How does an antibody hold a site where greasy side chains sit among acids, cysteines and a histidine? Covering the greasy groups releases water, but each polar group buried with them needs a new partner. That was the problem posed by our target, the copper chaperone CopZ from Kribbella.

Here is the target: MNTQTFRVLGMTCVHCVDFVSAELERLPGITSVEVDLPAGSVTLTSTHHLTATQIRSAVEEAGYDLPAPTD

And here is the starting antibody Fv: VH: EVQLVESGGGLVKPGGSLRLSCAASGFTFSSYYMHWVRQTPEKRLEWVATIDKNGLNKYFPDSVKGRFTISRDNAKNSLYLQMNSLRAEDTAVYYCARSNMDRDITGVSGMDVWGQGTTVTVSS VL: DIVMTQTPLSLSVTPGQPASISCKSSQRLDEIRGKTYFNWYLQKPGQSPQLLIYYVSKRASGVPDRFSGSGSGTDFTLKISRVEAEDVGVYYCMQDWELPYTFGGGTKVEIK

Predicted starting complex, target first:
Amino acid sequence: MNTQTFRVLGMTCVHCVDFVSAELERLPGITSVEVDLPAGSVTLTSTHHLTATQIRSAVEEAGYDLPAPTD
Amino acid sequence: EVQLVESGGGLVKPGGSLRLSCAASGFTFSSYYMHWVRQTPEKRLEWVATIDKNGLNKYFPDSVKGRFTISRDNAKNSLYLQMNSLRAEDTAVYYCARSNMDRDITGVSGMDVWGQGTTVTVSS
Amino acid sequence: DIVMTQTPLSLSVTPGQPASISCKSSQRLDEIRGKTYFNWYLQKPGQSPQLLIYYVSKRASGVPDRFSGSGSGTDFTLKISRVEAEDVGVYYCMQDWELPYTFGGGTKVEIK
């Protein structure tokens, strides 16, 4: 099982979490999506590693953004 | 038809614990977010907890965080609130309520069905 | 925390006359995907709260069209065009825009 954690910008309430979770759950191999709403962080559990592009596309489809890459 | 029934309220001393239950019927329980909302003796409404459809994501205000836990059993159509380290200010009528989190723009929002409530009194 | 302030605290209305209740939030409730997460609830005497209005202006199922909601930003209004005896109770505004979810202090409506 793979665990990946990333930040999502603009989530203020449970409605936002539900929108983001729904899109992430459509990704292949996802087993759970857990959100720390105060921190704005999302933790995925999956059967295989998901690429940064896959994650970004799902979050953007929900109408939200990830922070710009730091490198 | 659509019904929520709370139970488990009672009198408890400060520092005590109590577990509330909410039995759902007449709808697909696993399709809804569930909430606990309490009403103080002064008639103020206060949100207490929210749990998502599969019971993984749970939310609390700071006033109860770390003392209360929420859980659900979708096979039994039941919602629970475990209340620990109870204080006088937790005295209230506790309601369970459902909401349909709209994943599309046509869904109803808000807590559209409430139970009749169960009374919790925290007193020495 | 977003404070929801209702005015007036109570209202005494002659049957058939209009009523208006104001709710002001301490922060703007900006749209999220085209929706403003602001609701009105009515608690009739001896009953649980019931959903009256959601998304600022949408009537819940079974709510008569004499109830209307409006507003944006920080200012929201519930109007009852012609108050009837069954409209007696306490009206609460509520925001589910940001955690923690918060309710207004309530406006008691009674018949004069």

HC and LC mark the antibody's heavy and light chains, and residues without a chain label belong to CopZ. Numbering runs sequentially along each chain. Every structure and outcome here was predicted by a model, and none was tested experimentally.

## LC Y37R

When it came to LC Y37R, in CDR-L1, predicted binding got much worse. The tyrosine had rested against the target's His15, and with arginine the complex could not be placed reliably. A flexible cation was probably a poor stand-in for a flat ring.

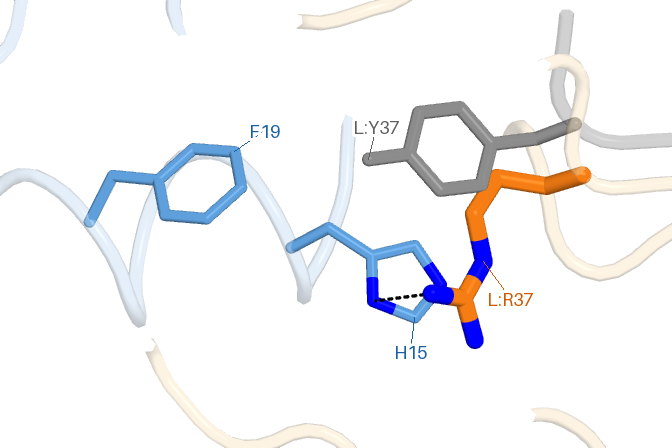
LC Y37R near His15 and Phe19, with the old side chain gray, the new one orange and target residues blue. The close-ups each come from a single predicted structure, whose polar contacts are dashed; only those that persist from model to model count as bonds in the text.

## LC L99W

The modelled interaction between CopZ and the LC L99W candidate suffered. This CDR-L3 leucine had lain against the target's Val14 and Leu37. Tryptophan gave no dependable structure, so crowding by its larger ring is only a guess.

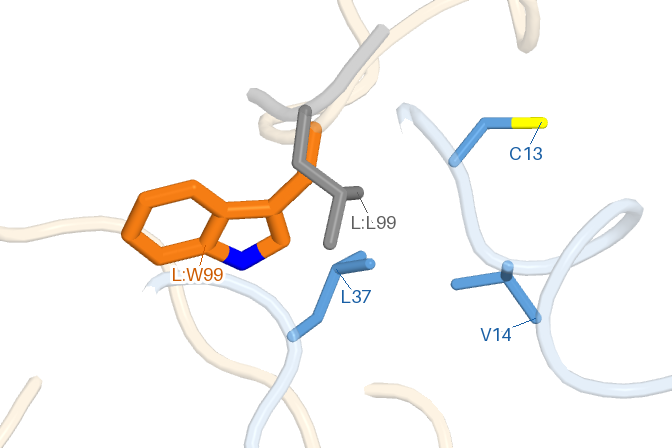
LC L99W with target Cys13, Val14 and Leu37.

## HC S109D

Next came HC S109D, in CDR-H3, which was predicted to bind about as strongly as its parent. Serine had grazed His15, whereas aspartate hydrogen-bonded to it. Perhaps the cost of stripping water from the charge cancelled the gain.

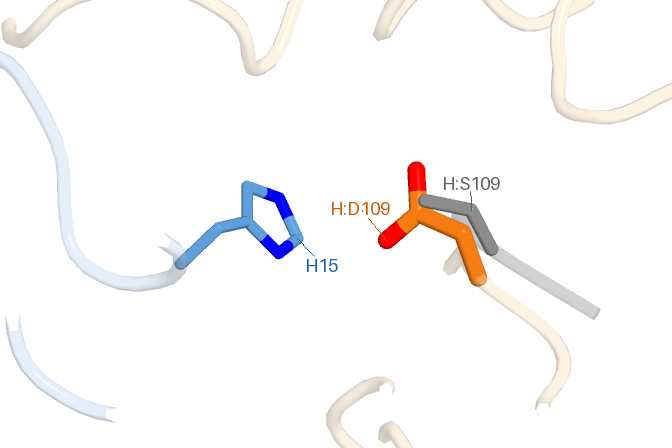
HC S109D with target His15.

## HC Y59T and LC R33K

With HC Y59T and LC R33K together, computed binding got worse. The CDR-H2 tyrosine had covered Val14 and Leu37, while the CDR-L1 arginine had leaned on Phe19 and hydrogen-bonded to the Ala62 backbone. The new complex was too uncertain to show which change mattered.

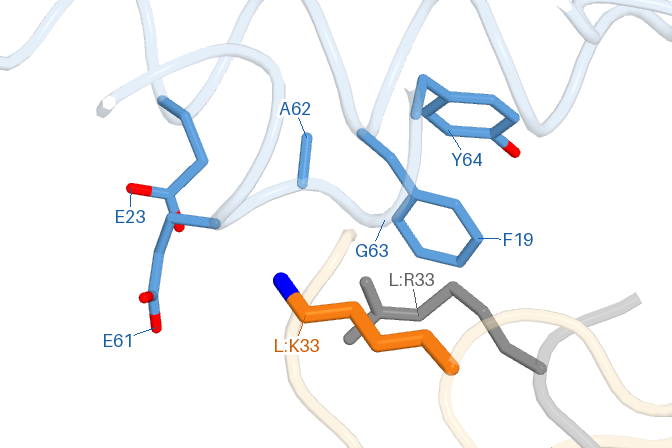
LC R33K with target Phe19, Glu23, Ala62 and Tyr64.

## HC D102I

The predicted interaction with the HC D102I candidate was essentially unaffected. This CDR-H3 aspartate had only brushed Phe19, and isoleucine merely brushed Asp18 and Phe19. HC Asn57 picked up contact with Glu34, to no evident benefit.

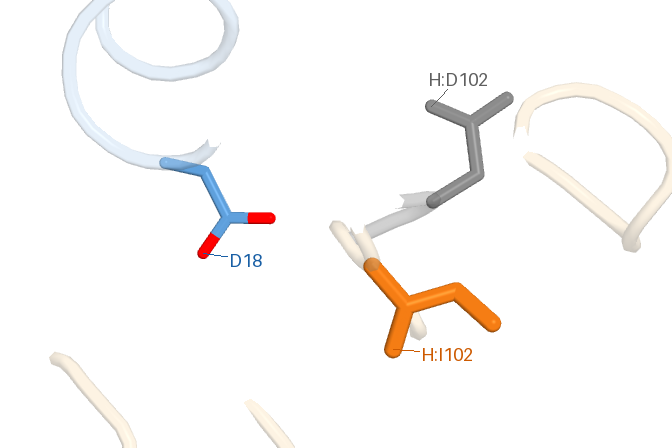
HC D102I near target Asp18, with the parent laid onto the new pose.

## LC E98L

We turn to LC E98L, in CDR-L3. This candidate was predicted to bind far more strongly, and it became the parent. Both side chains only skimmed Thr12 and Cys13, in a target loop. Elsewhere, LC Ile32 gained contact with Cys13, while LC Asp96 lost a hydrogen bond to His15 and LC Tyr101 eased off Val14. Those shifts hardly explain the gain, though removing a charge at the rim may have made that edge cheaper to bury.

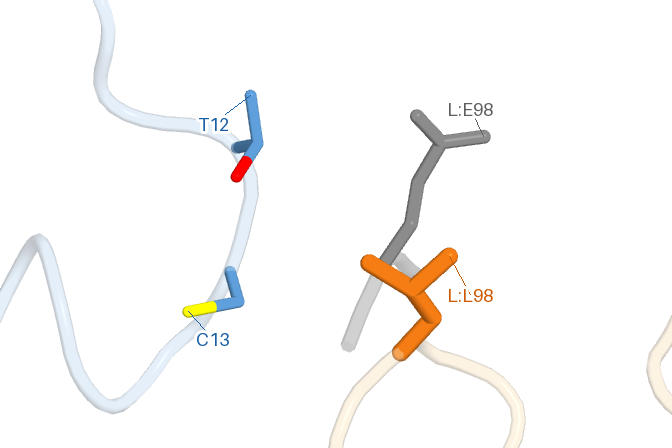
LC E98L with target Thr12 and Cys13.

## LC I32W

Now, when it came to LC I32W, in CDR-L1, predicted binding got much worse. Isoleucine had touched Cys13 and Phe19; tryptophan met His15, Cys16 and Phe19 and hydrogen-bonded to Tyr64. But HC Asn57 lost its hydrogen bond to the Val33 backbone, and LC Arg33 its bond to Ala62. The bulky ring may have levered the antibody out of position.

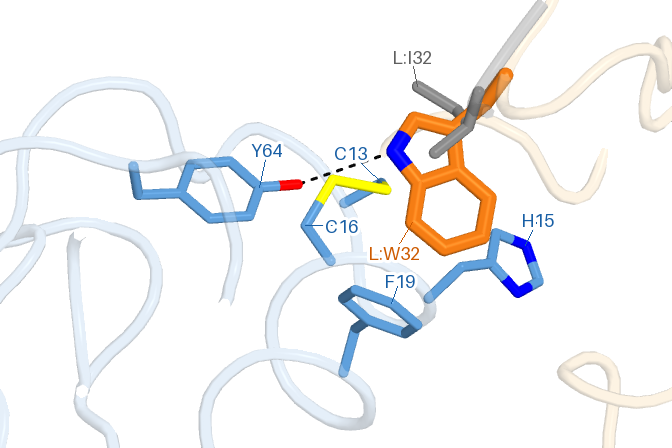
LC I32W with target Cys13, His15, Cys16, Phe19 and Tyr64.

## HC Y59H and LC Y101N

The computed interaction with the candidate carrying HC Y59H and LC Y101N suffered. Histidine still covered Val14 and Leu37, while the CDR-L3 asparagine gave up a faint touch on Val14. New hydrogen bonds reached His15 and Thr12, but the losses included HC Arg103's salt bridge to Glu25 and LC Arg33's bond to Ala62. Neither substitution could be blamed alone.

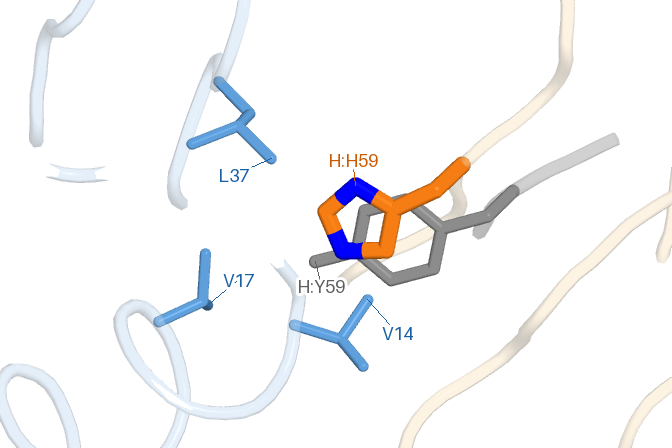
HC Y59H with target Val14, Val17 and Leu37.

## HC Y59L and LC L99T

Then came HC Y59L with LC L99T, a candidate expected to bind far more weakly than the parent. Both original residues had pressed on Val14, and the tyrosine on Leu37 too. No trustworthy arrangement emerged, but the smaller side chains plausibly left that hydrophobic patch poorly covered.

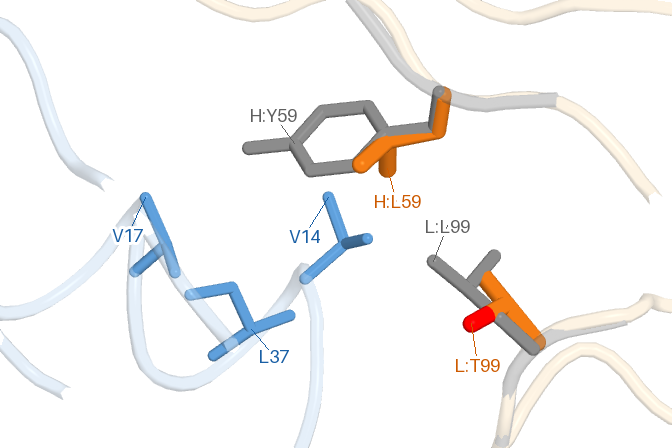
HC Y59L and LC L99T laid onto the parent's pose, with target Val14, Val17 and Leu37.

## HC K53R and HC S99D

With HC K53R and HC S99D, predicted binding got better, and both were carried forward. The CDR-H2 lysine had made no lasting contact, whereas arginine formed a salt bridge with Asp18, on a target helix; HC Arg103 meanwhile stopped packing against that residue. HC position 99, in CDR-H3, made no stable target contact either way. Arginine's reach and broad charged head offer the likelier explanation, although it was never tried alone.

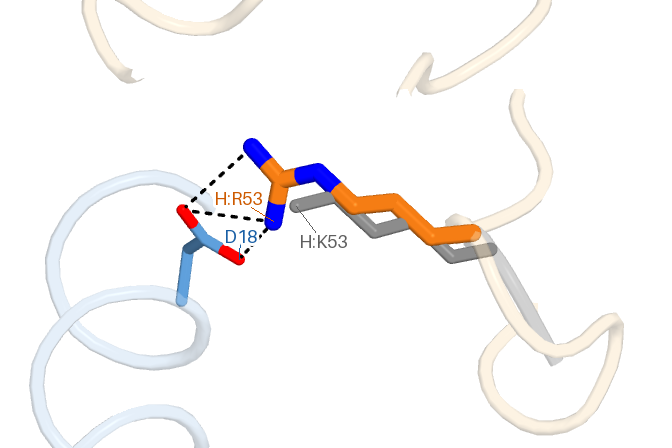
HC K53R with target Asp18.

## LC R33Q and LC Y37M

For LC R33Q with LC Y37M, the modelled interaction suffered. Glutamine preserved the contacts with Phe19 and Ala62, and methionine still met His15. However, LC Ile32, LC Asp96 and LC Leu99 lost contacts as the heavy chain gained some, suggesting a less favorable seating.

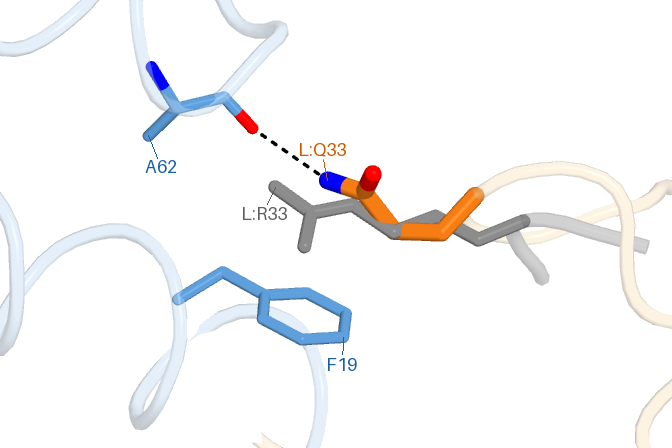
LC R33Q with target Phe19 and Ala62.

## HC R103K and LC Y37F

Next were HC R103K and LC Y37F, together predicted to bind far more weakly than the parent. The CDR-H3 arginine had held Asp18 through a salt bridge and a backbone hydrogen bond, and had touched Ala22. Lysine kept none of this, despite its matching charge. Phenylalanine stayed on His15, which points toward the lysine without clearing the lost hydroxyl.

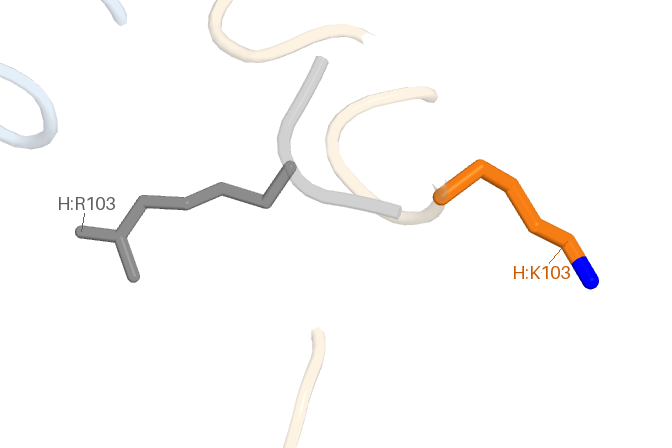
HC R103K, with the parent laid onto the new pose and no target residue close enough to draw.

## LC R33N and LC Y37R

As for LC R33N with LC Y37R, computed binding got much worse. The short asparagine scarcely reached Phe19 and lost the Ala62 bond. The new arginine lay against His15 and hydrogen-bonded to it, but the LC Asp96 backbone let go of that histidine. The new bond apparently could not repay the losses.

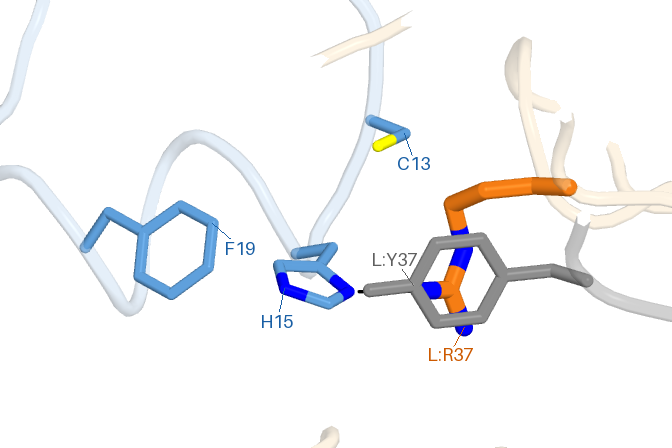
LC Y37R with target Cys13, His15 and Phe19.

## LC A60L

The predicted interaction with the LC A60L candidate benefited, making it the new parent. Neither alanine nor leucine at this CDR-L2 position engaged CopZ consistently, so the contacts do not explain the result.

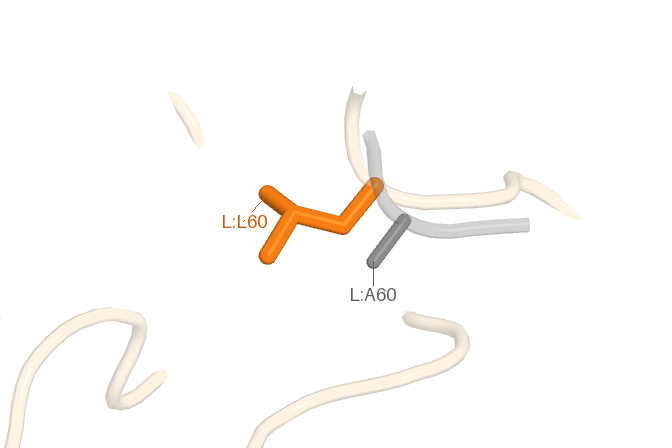
LC A60L, with no target residue close enough to draw.

## HC Y59Q and LC Y37V

Now take HC Y59Q with LC Y37V. This candidate was computed to bind far more weakly than its parent. Glutamine kept Val14 and added Leu37, and valine still touched His15. Yet LC Ile32 left Cys13, LC Arg33 lost its Ala62 bond, and heavy-chain contacts shifted. The rings may have supplied a shape that smaller groups could not.

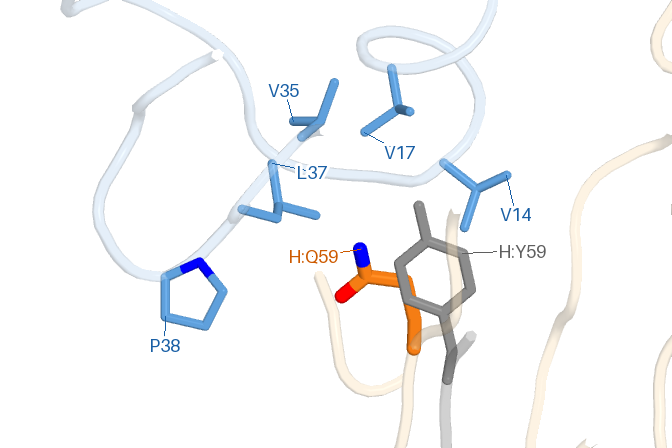
HC Y59Q with target Val14, Val17, Val35, Leu37 and Pro38.

## HC Y33H

When it came to HC Y33H, in CDR-H1, predicted binding got worse. Tyrosine had nestled against Val14 and Asp18 and hydrogen-bonded to the latter. Histidine only grazed them, probably for lack of reach, and a new bond from HC Asn54 to Glu25 did not compensate.

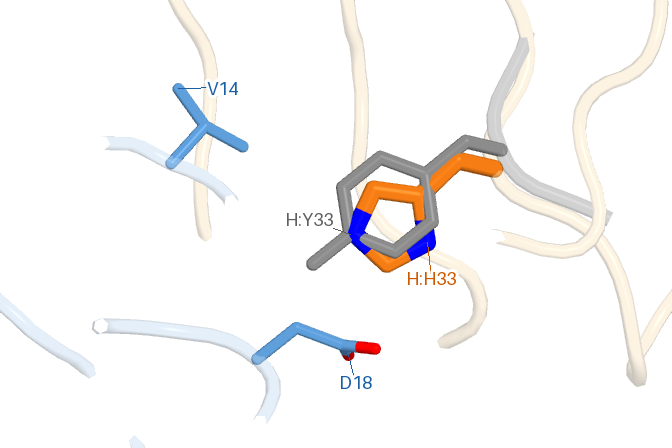
HC Y33H with target Val14 and Asp18.

## LC R33K

The modelled interaction with LC R33K alone was essentially unaffected. Lysine, also long and positive, kept both the Phe19 contact and the Ala62 backbone bond. That casts suspicion on HC Y59T in the earlier pairing, although the parent had since changed.

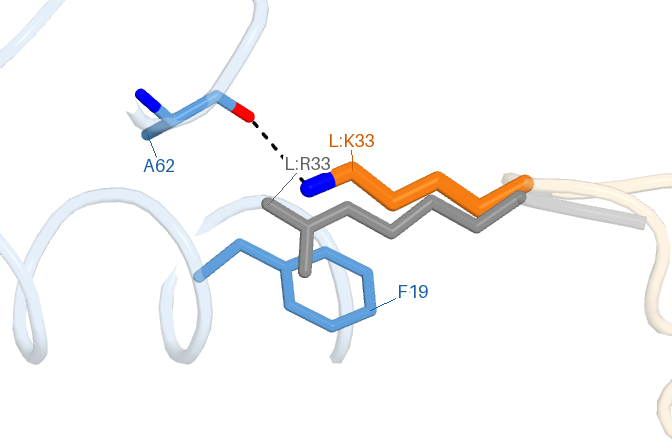
LC R33K with target Phe19 and Ala62.

## HC S109P and LC R33Y

Then came HC S109P with LC R33Y, predicted to bind far more weakly than the parent. Proline brushed His15 as serine had, while tyrosine retained the Phe19 and Ala62 contacts and added a bond to the Gly63 backbone. The contacts leave the drop unexplained, though proline may have strained CDR-H3.

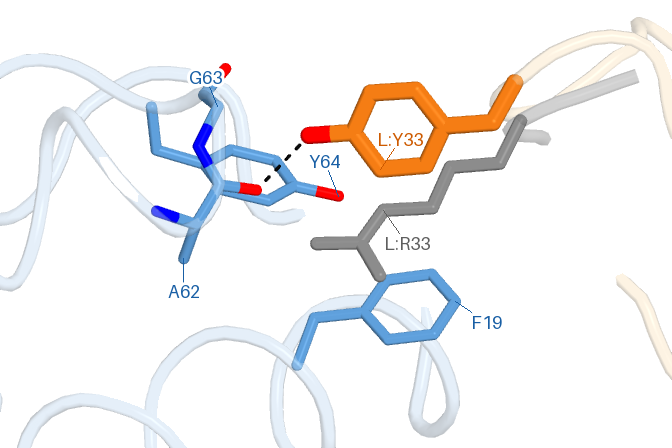
LC R33Y with target Phe19, Ala62, Gly63 and Tyr64.

## What the predictions favored

The best candidate carried HC K53R, HC S99D, LC E98L and LC A60L. Its interface was modelled with confidence, and its predicted binding was far better than the starting antibody's.

Here is its sequence: VH: EVQLVESGGGLVKPGGSLRLSCAASGFTFSSYYMHWVRQTPEKRLEWVATIDRNGLNKYFPDSVKGRFTISRDNAKNSLYLQMNSLRAEDTAVYYCARDNMDRDITGVSGMDVWGQGTTVTVSS VL: DIVMTQTPLSLSVTPGQPASISCKSSQRLDEIRGKTYFNWYLQKPGQSPQLLIYYVSKRLSGVPDRFSGSGSGTDFTLKISRVEAEDVGVYYCMQDWLLPYTFGGGTKVEIK

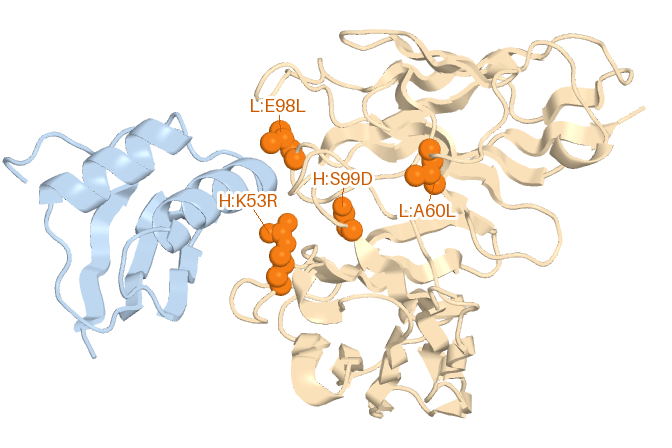
The final complex, with CopZ pale blue, the antibody pale orange and the substituted side chains as orange spheres.

So what did CopZ want? Around its Asp18, the predictions favored arginines at HC 53 and HC 103 and a hydrogen-bonding tyrosine at HC 33. Over Val14 and His15, they favored aromatic and hydrophobic cover from HC Tyr59, LC Tyr37 and LC Leu99, though much of that evidence came from paired substitutions. HC Met101 added packing, and HC Asn57 and LC Asp96 supplied hydrogen bonds, but these were never varied.

Near Phe19, the models preferred isoleucine at LC 32 and accepted arginine or lysine at LC 33. They also preferred leucine at LC 98 and LC 60, for less visible reasons. They argued against tryptophan at LC 32 or LC 99, arginine at LC 37, and shrinking the interface tyrosines. Above all, they gave little reward for a new hydrogen bond when existing ones were lost along the way.